# Design review: a minibinder against a PadR-type transcription regulator

The target is the PadR N-terminal domain-containing transcription regulator from Halorubrum.

Target sequence: MSSDSTTPTTDPETHRIRHTDLTMFQIDILAVCARLEASLGEVKGLAIKDGLEDVIGKPVNHGRLYPNLDELATKGLIEKGKIDDRSNSYRVTQEGFRVLDERRDHIARAIDGGA

Starting binder, a 94-residue minibinder: ELNGGFPQYNSSKKEAKKIIKKVKKKGGLPYVRTLTLKNGKKLYALIYLLPPLNKPSKNLKDMNIRVAFIDKKKPSYKYKDEIAEKIIKIIESN

The two are predicted to dock like this:
């Protein structure tokens, strides 16, 4: 249940998605997609599913994955492209990488600073 | 920070040539440059902009920025902000 954050009420610079606005599963989707993204940034949903299963160690349900991919796309963190009639490609956007960097820095600060 | 890092890859000269060809085919913009860090370290890089997957655009704010470091390991993450700044300046000057 993400809020429907619409353009009329927000300035992108003042109302940005934070890593803490995402579930752990959504962070994992971004990370797997980013890892699988070759130089041209096109990753199929099945590859993301397989990569998630490797990371989580459990099967990942289609009914869980694809709504979360769509939510991430709505938030502007992943873009969805069409390969053909039956398959889509995905790419982490610049905003998606910013969120991943924020998460990485948050964890690193805890480990390095001990604060 | 508001300035996120860019995806960074290791590449070879041969792979970089393939990337340039494919980027141009997709309507993107490649730049080959040497980046000089404050510590004097030189990085040979392919900087490239990819348009959105579902529509063409030449607007810089719509593009996805990538960098591939040629024939060397990508730099330590601690340089990410300095590298991003240099990449943005290169893009803005073209």
């Amino acid at each position: 249940m993400s809020s429907d954050s619409t353009t009329p009420t927000t300035d992108p610079e003042t109302h940005r998605i934070r890593h803490t606005d995402l579930t752990m599963f959504q962070i994992d989707i971004l990370a797997v997609c980013a890892r699988l993204e070759a130089s041209l940034g096109e990753v199929k949903g099945l590859a993301i599913k397989d990569g998630l299963e490797d990371v989580i160690g459990k099967p990942v349900n289609h009914g869980r994955l694809y709504p979360n991919l769509d939510e991430l796309a709505t938030k502007g963190l992943i873009e969805k492209g069409k390969i053909d009639d039956r398959s889509n490609s995905y790419r982490v956007t610049q905003e998606g990488f910013r969120v991943l960097d924020e998460r990485r820095d948050h964890i690193a600060r805890a480990i390095d600073g001990g604060a | 920070e508001l300035n996120g890092g860019f995806p960074q890859y290791n590449s070879s000269k041969k792979e970089a040539k393939k990337i340039i060809k494919k980027v141009k085919k997709k309507g993107g913009l490649p730049y080959v440059r040497t980046l000089t860090l404050k510590n004097g370290k030189k990085l040979y890089a392919l900087i490239y902009l990819l348009p959105p997957l579902n529509k063409p655009s030449k607007n810089l704010k719509d593009m996805n920025i990538r960098v591939a470091f040629i024939d060397k390991k990508k730099p330590s993450y601690k340089y990410k902000d300095e590298i991003a700044e240099k990449i943005i300046k290169i893009i803005e000057s073209n």

Every structure here is a computed model, and each verdict on binding is derived from such models, not from a measurement.

## Strand 3 and the N-terminal loop

The first variant carries Leu50Gln. According to the prediction, it binds the target far worse than the running best, which at this point is the starting design. Leu50 sits on the binder's strand 3, against the target's Leu40 and Arg91. With glutamine there, the model no longer settles on a reliable placement, so no new contacts can be read. A likely reason is polarity: glutamine is a poorer partner than leucine for the greasy side chain of Leu40. The starting design stays.

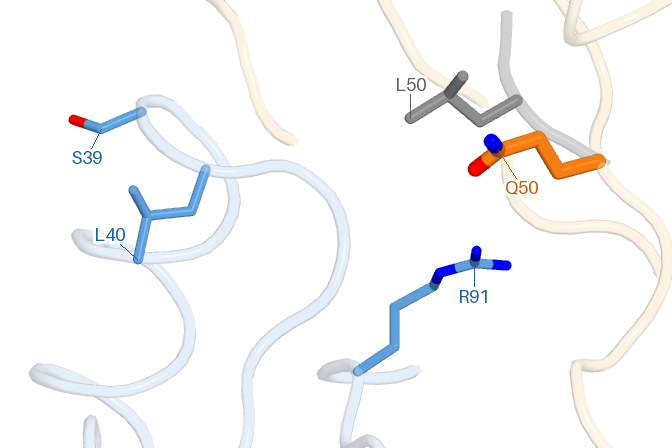
Leu50Gln, with the old side chain in gray, the new one in orange and target residues Ser39, Leu40 and Arg91 in blue. The close-ups each come from a single predicted structure, whose polar contacts are dashed; only those that persist from model to model count as bonds in the text.

The next mutation is Gly5Met. As a variant of the running best, it is predicted to be a far weaker binder of the target. Gly5 lies in the binder's N-terminal loop, where its backbone hydrogen-bonds to the target's Asp101. The methionine version has no trustworthy pose, so the fate of that bond is unknown. Glycine has no side chain, and the bulk of methionine may simply not fit here. Gly5 is kept.

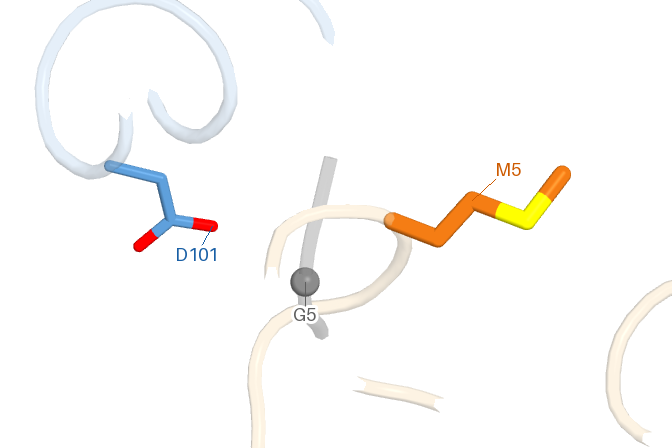
Gly5Met beside target residue Asp101.

## The residue 53 loop, strand 4 and strand 1

Leu53Phe + Asn64His + Arg66Tyr comes next, and with these three in place the binder is predicted to bind the target less readily. Phe53, in a loop, keeps its backbone hydrogen bond to the target's Glu79 and lies against Glu79, Lys80, Gly81, Ser89, Tyr90 and Arg91, though it gives up Glu42. His64, on strand 4, keeps the hydrogen bond to Glu79 and the contact with Arg91, and adds Glu79 and Thr93 to its contacts. The clear loss is at position 66, also on strand 4. Arg66 makes a salt bridge with Glu37 and hydrogen bonds to Gln94 and the backbone of Val92; Tyr66 has only slight contact with Glu37, Gly41 and Arg91. Losing those polar links may explain the result, but the three mutations are not separated. None is carried forward.

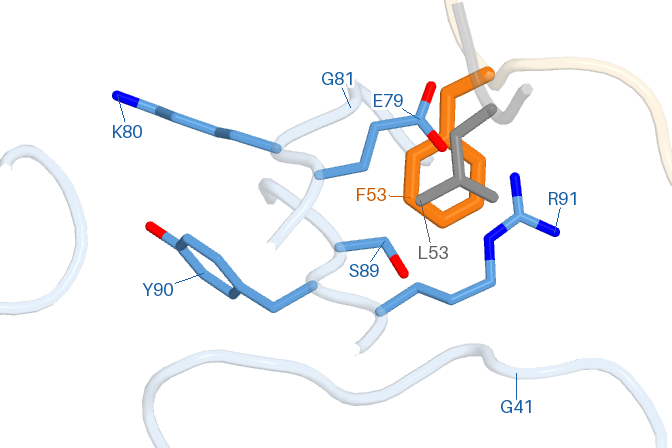
Leu53Phe, from the triple variant, among target residues Gly41, Glu79, Lys80, Gly81, Ser89, Tyr90 and Arg91.

So here's the deal with the Gly5Pro + Asn59Asp variant: it is predicted to bind the target far worse. Gly5 again starts with its backbone bond to Asp101, while Asn59, in a loop, has no lasting contact with the target. The model gives no dependable pose for the pair. Proline is bulkier and more rigid than glycine, which may be part of the trouble, but the variant cannot say which mutation matters. The starting design remains the running best.

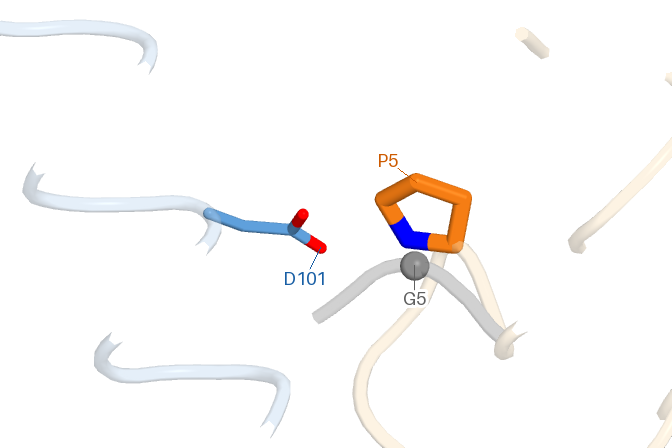
Gly5Pro, laid onto the earlier design's pose, near target residue Asp101.

Once Pro7Leu + Leu53Phe + Asn64His is introduced, the binder becomes a tighter one, by prediction. Pro7, on strand 1, touches only the target's Phe97; Leu7 also reaches Ala34 and Glu37. Phe53 holds its backbone bond to Glu79 and gains Ser89 while losing Glu42. His64 keeps its hydrogen bond to Glu79, adds one to the backbone of Val92, and touches Arg91 and Thr93. The wider nonpolar surface at positions 7 and 53 plausibly helps, though the shares of the three mutations are unknown. All three are carried forward, and this is the new running best.

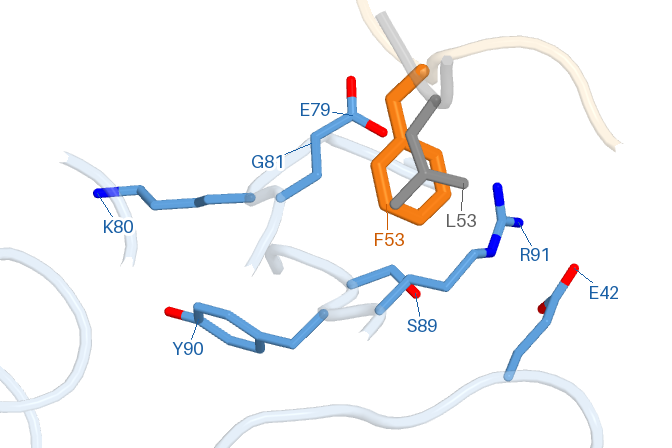
Leu53Phe, from the variant with Pro7Leu and Asn64His, among target residues Glu42, Glu79, Lys80, Gly81, Ser89, Tyr90 and Arg91.

Phe6His + Phe53Leu follows. According to the prediction, this variant binds the target worse than the running best. Phe6, in the N-terminal loop, has only light contact with Gln94 and Phe97, and His6 keeps just a trace of the latter. Leu53 retains the backbone bond to Glu79 and regains Glu42, but loses Ser89 and Tyr90. Elsewhere, Leu7 lets go of Ala34 and Arg66 of its packing against Glu37. The smaller, non-aromatic side chain at 53 may cover the target less well, but the two mutations are tested together. Both are dropped.

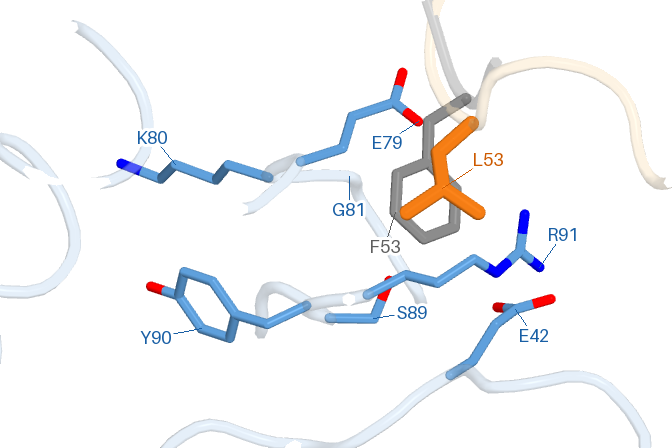
Phe53Leu, from the variant with Phe6His, among target residues Glu42, Glu79, Lys80, Gly81, Ser89, Tyr90 and Arg91.

## The middle of strands 4 and 3

The mutation here is Arg66Glu. As a variant of the running best, it is predicted to be a far weaker binder of the target. Arg66 pairs with the oppositely charged Glu37 and hydrogen-bonds to the backbone of Val92, while tolerating the like charge of nearby Arg91. With Glu66, no pose is reliable enough to read. Placing a negative charge where Glu37 waits probably turns attraction into repulsion. Arg66 stays.

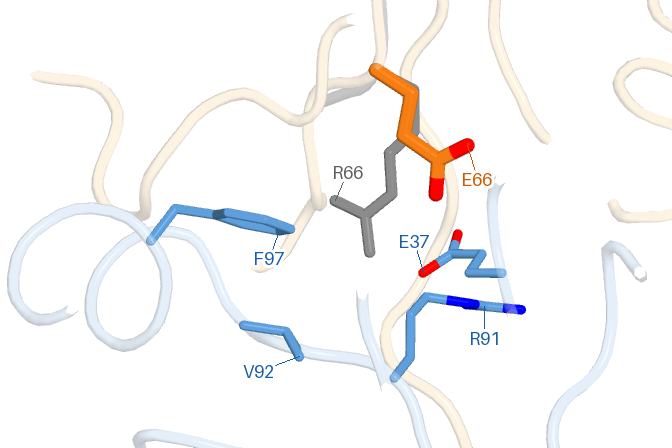
Arg66Glu, laid onto the earlier design's pose, near target residues Glu37, Arg91, Val92 and Phe97.

On strand 3, Leu50Tyr is tried next; the binder is now predicted to bind the target less readily. Both leucine and tyrosine rest against Arg91, so the direct contact hardly changes. The losses are nearby: Phe53 leaves Tyr90, and Ile65 leaves Gln94. The larger tyrosine may disturb its surroundings, a cautious reading. Leu50 is retained.

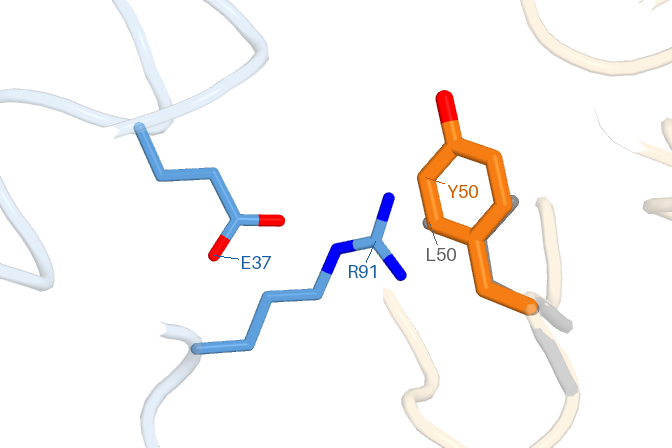
Leu50Tyr beside target residues Glu37 and Arg91.

## The N-terminal loop and helix 2

So here's the deal with the Leu2Phe variant: it is predicted to bind the target better. Leu2, near the start of the chain, only grazes Gln94, whereas Phe2 lies firmly against it. Next door, Asn3 gains a hydrogen bond to the target's Arg16. The larger aromatic side chain probably gives this end of the binder a better hold, and as the only mutation, Leu2Phe earns the credit. It joins the running best.

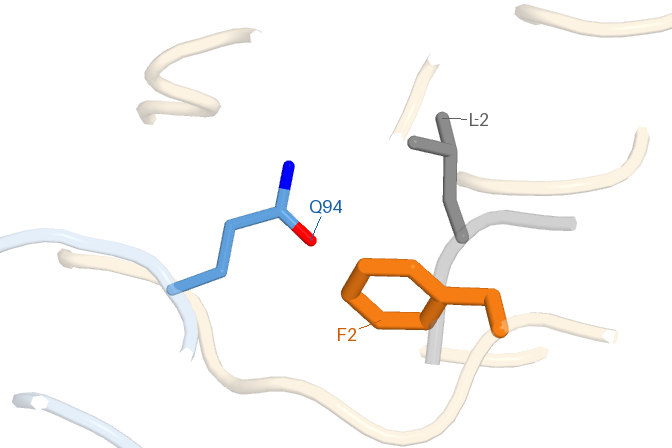
Leu2Phe against target residue Gln94.

Once Asn3Thr + Tyr44Lys + Tyr77Trp is introduced, the binder becomes neither tighter nor weaker, as far as the prediction can tell. Thr3 loses the hydrogen bond to Arg16. Position 44, on strand 3, has no lasting contact before or after. On helix 2, Tyr77 touches Arg104 and hydrogen-bonds to Asp105; Trp77 keeps that bond and spreads over Asp101, Arg104 and Asp105. Against this, Phe2 loses Gln94, Lys26 its salt bridge with Glu42, and Leu60 its backbone bond to Gln94. Gains and losses may offset each other. None of the three is kept.

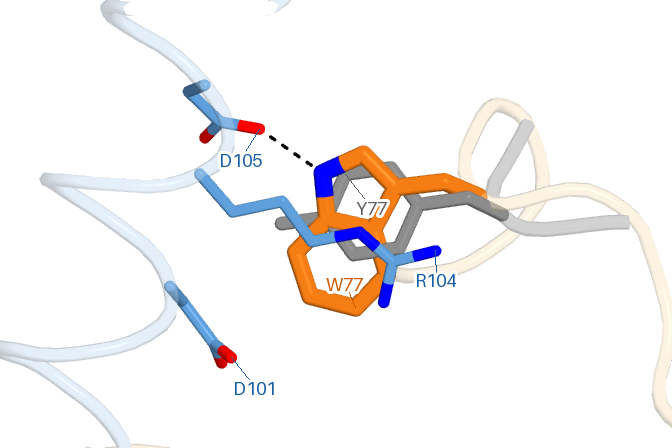
Tyr77Trp, from the variant with Asn3Thr and Tyr44Lys, near target residues Asp101, Arg104 and Asp105.

Next is Asn3Phe + Lys80Glu. According to the prediction, the variant binds the target worse than the running best. Phe3 has no steady contact in place of asparagine's bond to Arg16. On helix 2, Lys80 forms a salt bridge with Asp105; Glu80 pairs with Arg104 instead, but sits near the like-charged Asp101. Tyr77 also loses its hydrogen bond to Asp105. Negative charge is probably a poor match for this acidic stretch, though the two mutations are not separated. Neither is kept.

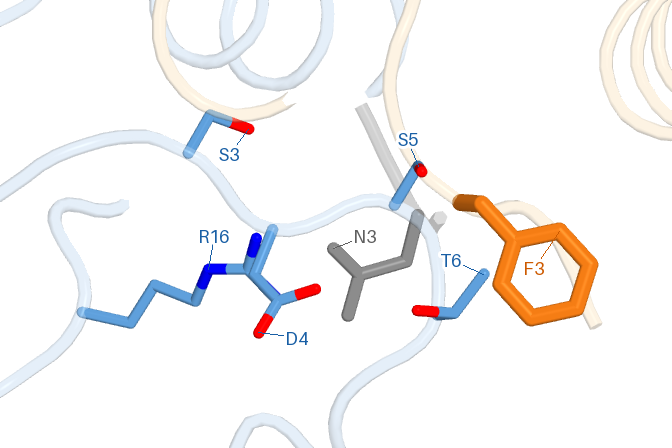
Asn3Phe, from the variant with Lys80Glu, near target residues Ser3, Asp4, Ser5, Thr6 and Arg16.

Arg66Tyr + Tyr77Trp is the next pair. As a variant of the running best, it is predicted to be a stronger binder of the target. Tyr66 gives up arginine's salt bridge with Glu37 and its bond to the backbone of Val92, but hydrogen-bonds to Glu37 and stays against it. Trp77 adds Asp101 to its contact with Arg104 and keeps the hydrogen bond to Asp105. On strand 1, Leu7 reaches Ala38, and Tyr9 gains a hydrogen bond to the backbone of Ser39. Broad aromatic side chains that can also hydrogen-bond may suit both places, but the credit is shared. Both mutations are carried forward.

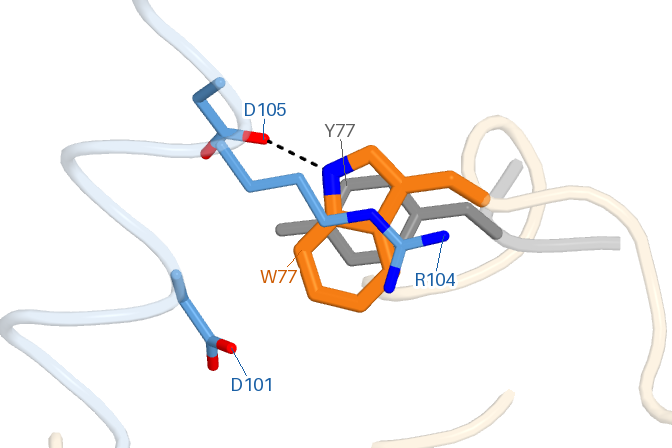
Tyr77Trp, from the variant with Arg66Tyr, near target residues Asp101, Arg104 and Asp105.

## The loops around residues 53 and 60

Phe53Leu now appears on its own, and the binder is predicted to bind the target less readily. Leu53 keeps the backbone bond to Glu79 but loses Lys80 and Ser89. Leu7 also loses Ala34 and Glu37, and Tyr9 its bond to Ser39. Here the change at 53 is isolated, and leucine's smaller surface is the likely reason. Phe53 stays.

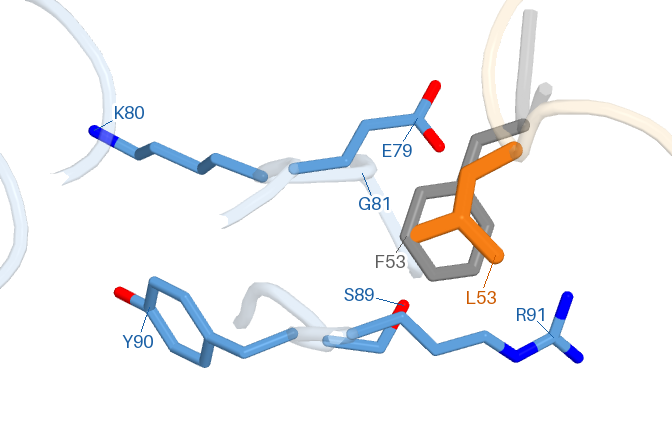
Phe53Leu among target residues Glu79, Lys80, Gly81, Ser89, Tyr90 and Arg91.

So here's the deal with the Leu60Phe variant: it is predicted to bind the target about the same. Position 60 meets the target through its backbone, which hydrogen-bonds to Gln94 with either residue. The side chain itself finds no partner, which fits the unchanged result. Leu60 is kept.

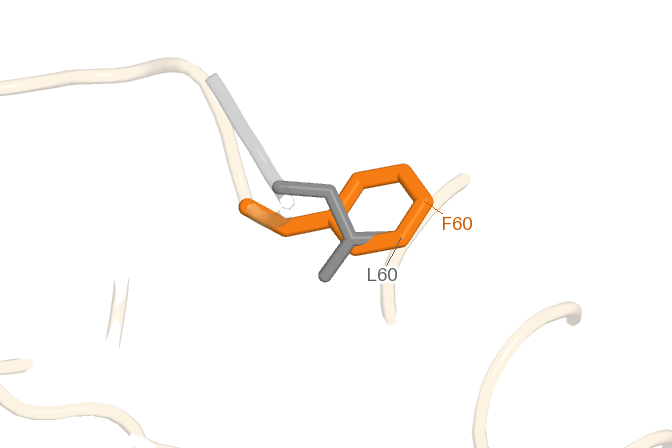
Leu60Phe, where no target residue lies close enough to be drawn.

Once Phe6Tyr + Met63Gln + His64Tyr is introduced, the binder becomes a far weaker one, by prediction. Beforehand, Phe6 has slight contact with Phe97, Met63 offers a backbone bond to Gln94, and His64 bonds to Glu79 and the backbone of Val92 while touching Arg91 and Thr93. Afterwards the pose is too uncertain to interpret. Replacing His64 puts the most contacts at risk, but the blame cannot be assigned. All three are dropped.

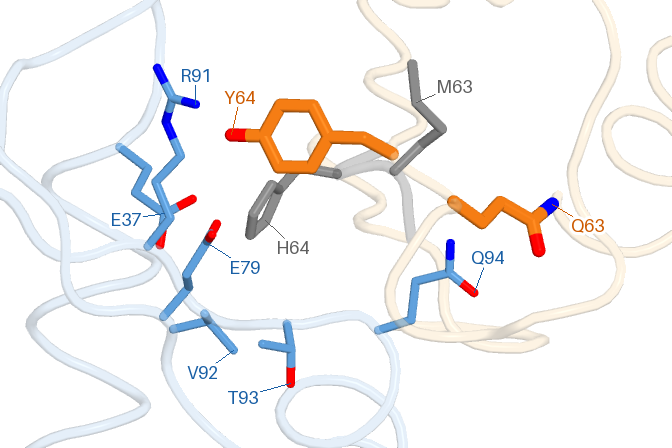
Met63Gln and His64Tyr, from the variant with Phe6Tyr, laid onto the earlier design's pose near target residues Glu37, Glu79, Arg91, Val92, Thr93 and Gln94.

## Strand 1 and the glycine before it

The next variant combines Leu7Phe + Tyr9Lys + Phe53Leu. According to the prediction, it binds the target far worse than the running best. Phe7 keeps Ala34 and Ala38 but loses Glu37 and Phe97. Lys9 has no steady contact, where Tyr9 touches Ala38 and Ser39 and bonds to the latter's backbone. Leu53 keeps only Tyr90 and Arg91, without the backbone bond to Glu79. Phe53Leu alone costs less, so the strand 1 changes probably add to the damage, together or singly. None is kept.

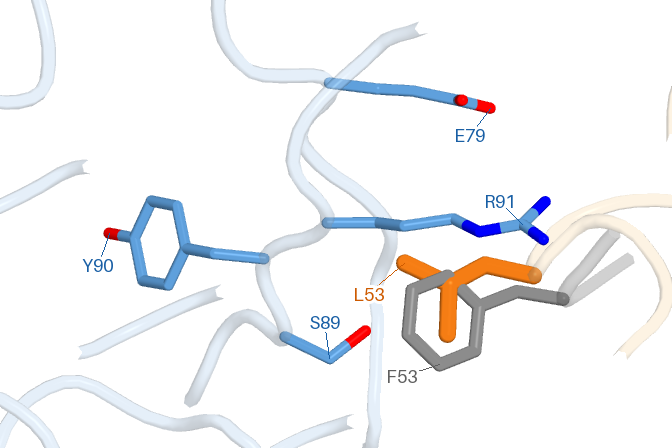
Phe53Leu, from the variant with Leu7Phe and Tyr9Lys, with the old binder laid onto the new pose near target residues Glu79, Ser89, Tyr90 and Arg91.

The mutation now is Gly5Asn. As a variant of the running best, it is predicted to be a far weaker binder of the target. In the running best, the backbone of Gly5 hydrogen-bonds with that of Gln94. Asn5 instead touches Phe97 and Arg98 and bonds to Asp101, but the whole binder shifts. Asn3 loses its bonds to Arg16, and Tyr9 its bond to Ser39. Even a modest side chain seems too much here. Gly5 stays.

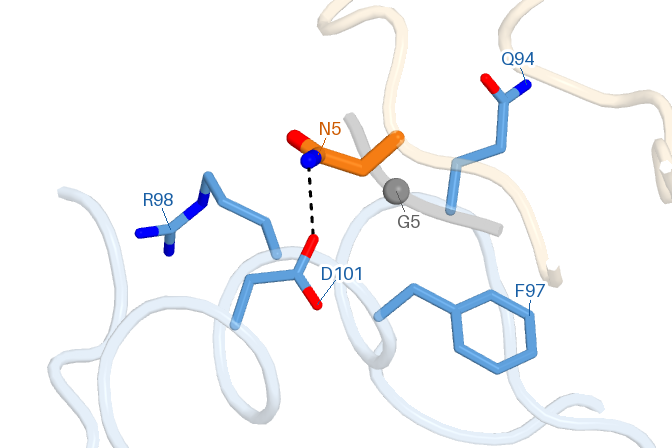
Gly5Asn near target residues Gln94, Phe97, Arg98 and Asp101.

## The design carried through

The overall best is the variant that brought in Arg66Tyr + Tyr77Trp. It differs from the start by Leu2Phe, Pro7Leu, Leu53Phe, Asn64His, Arg66Tyr and Tyr77Trp, and is predicted to bind far better than the starting design.

Final binder: EFNGGFLQYNSSKKEAKKIIKKVKKKGGLPYVRTLTLKNGKKLYALIYLLPPFNKPSKNLKDMHIYVAFIDKKKPSWKYKDEIAEKIIKIIESN

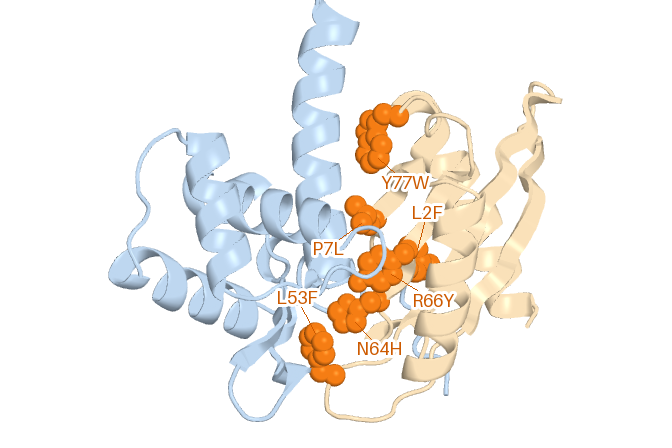
The whole final complex, with the target in pale blue, the binder in pale orange and the side chains that differ from the start as orange spheres.

## What this target wants from a binder

The predictions favor a binder that covers the target's Glu79 to Arg91 edge with a broad aromatic side chain. Phe53 is the best-supported choice, since reverting it alone weakens the predicted binding. Next to it, position 50 favors leucine: both a polar and a larger aromatic replacement do worse.

At the N-terminal end, Phe2 against Gln94 is favored on its own evidence. Position 5 favors glycine, with methionine and asparagine each faring far worse alone, and proline faring no better in a pair. On strand 1, Leu7 and Tyr9 suit the patch around Ala34, Ala38, Ser39 and Phe97, though they are tested only alongside other changes.

Near Glu37, position 66 should avoid negative charge. Arginine and tyrosine both appear in favorable designs, and tyrosine's value seems to depend on what surrounds it. His64 is favored in combination, as is Trp77 beside Asp101, Arg104 and Asp105, where a positive charge at position 80 also looks sensible. Position 60 matters through its backbone, so its side chain is a poor place to look for gains.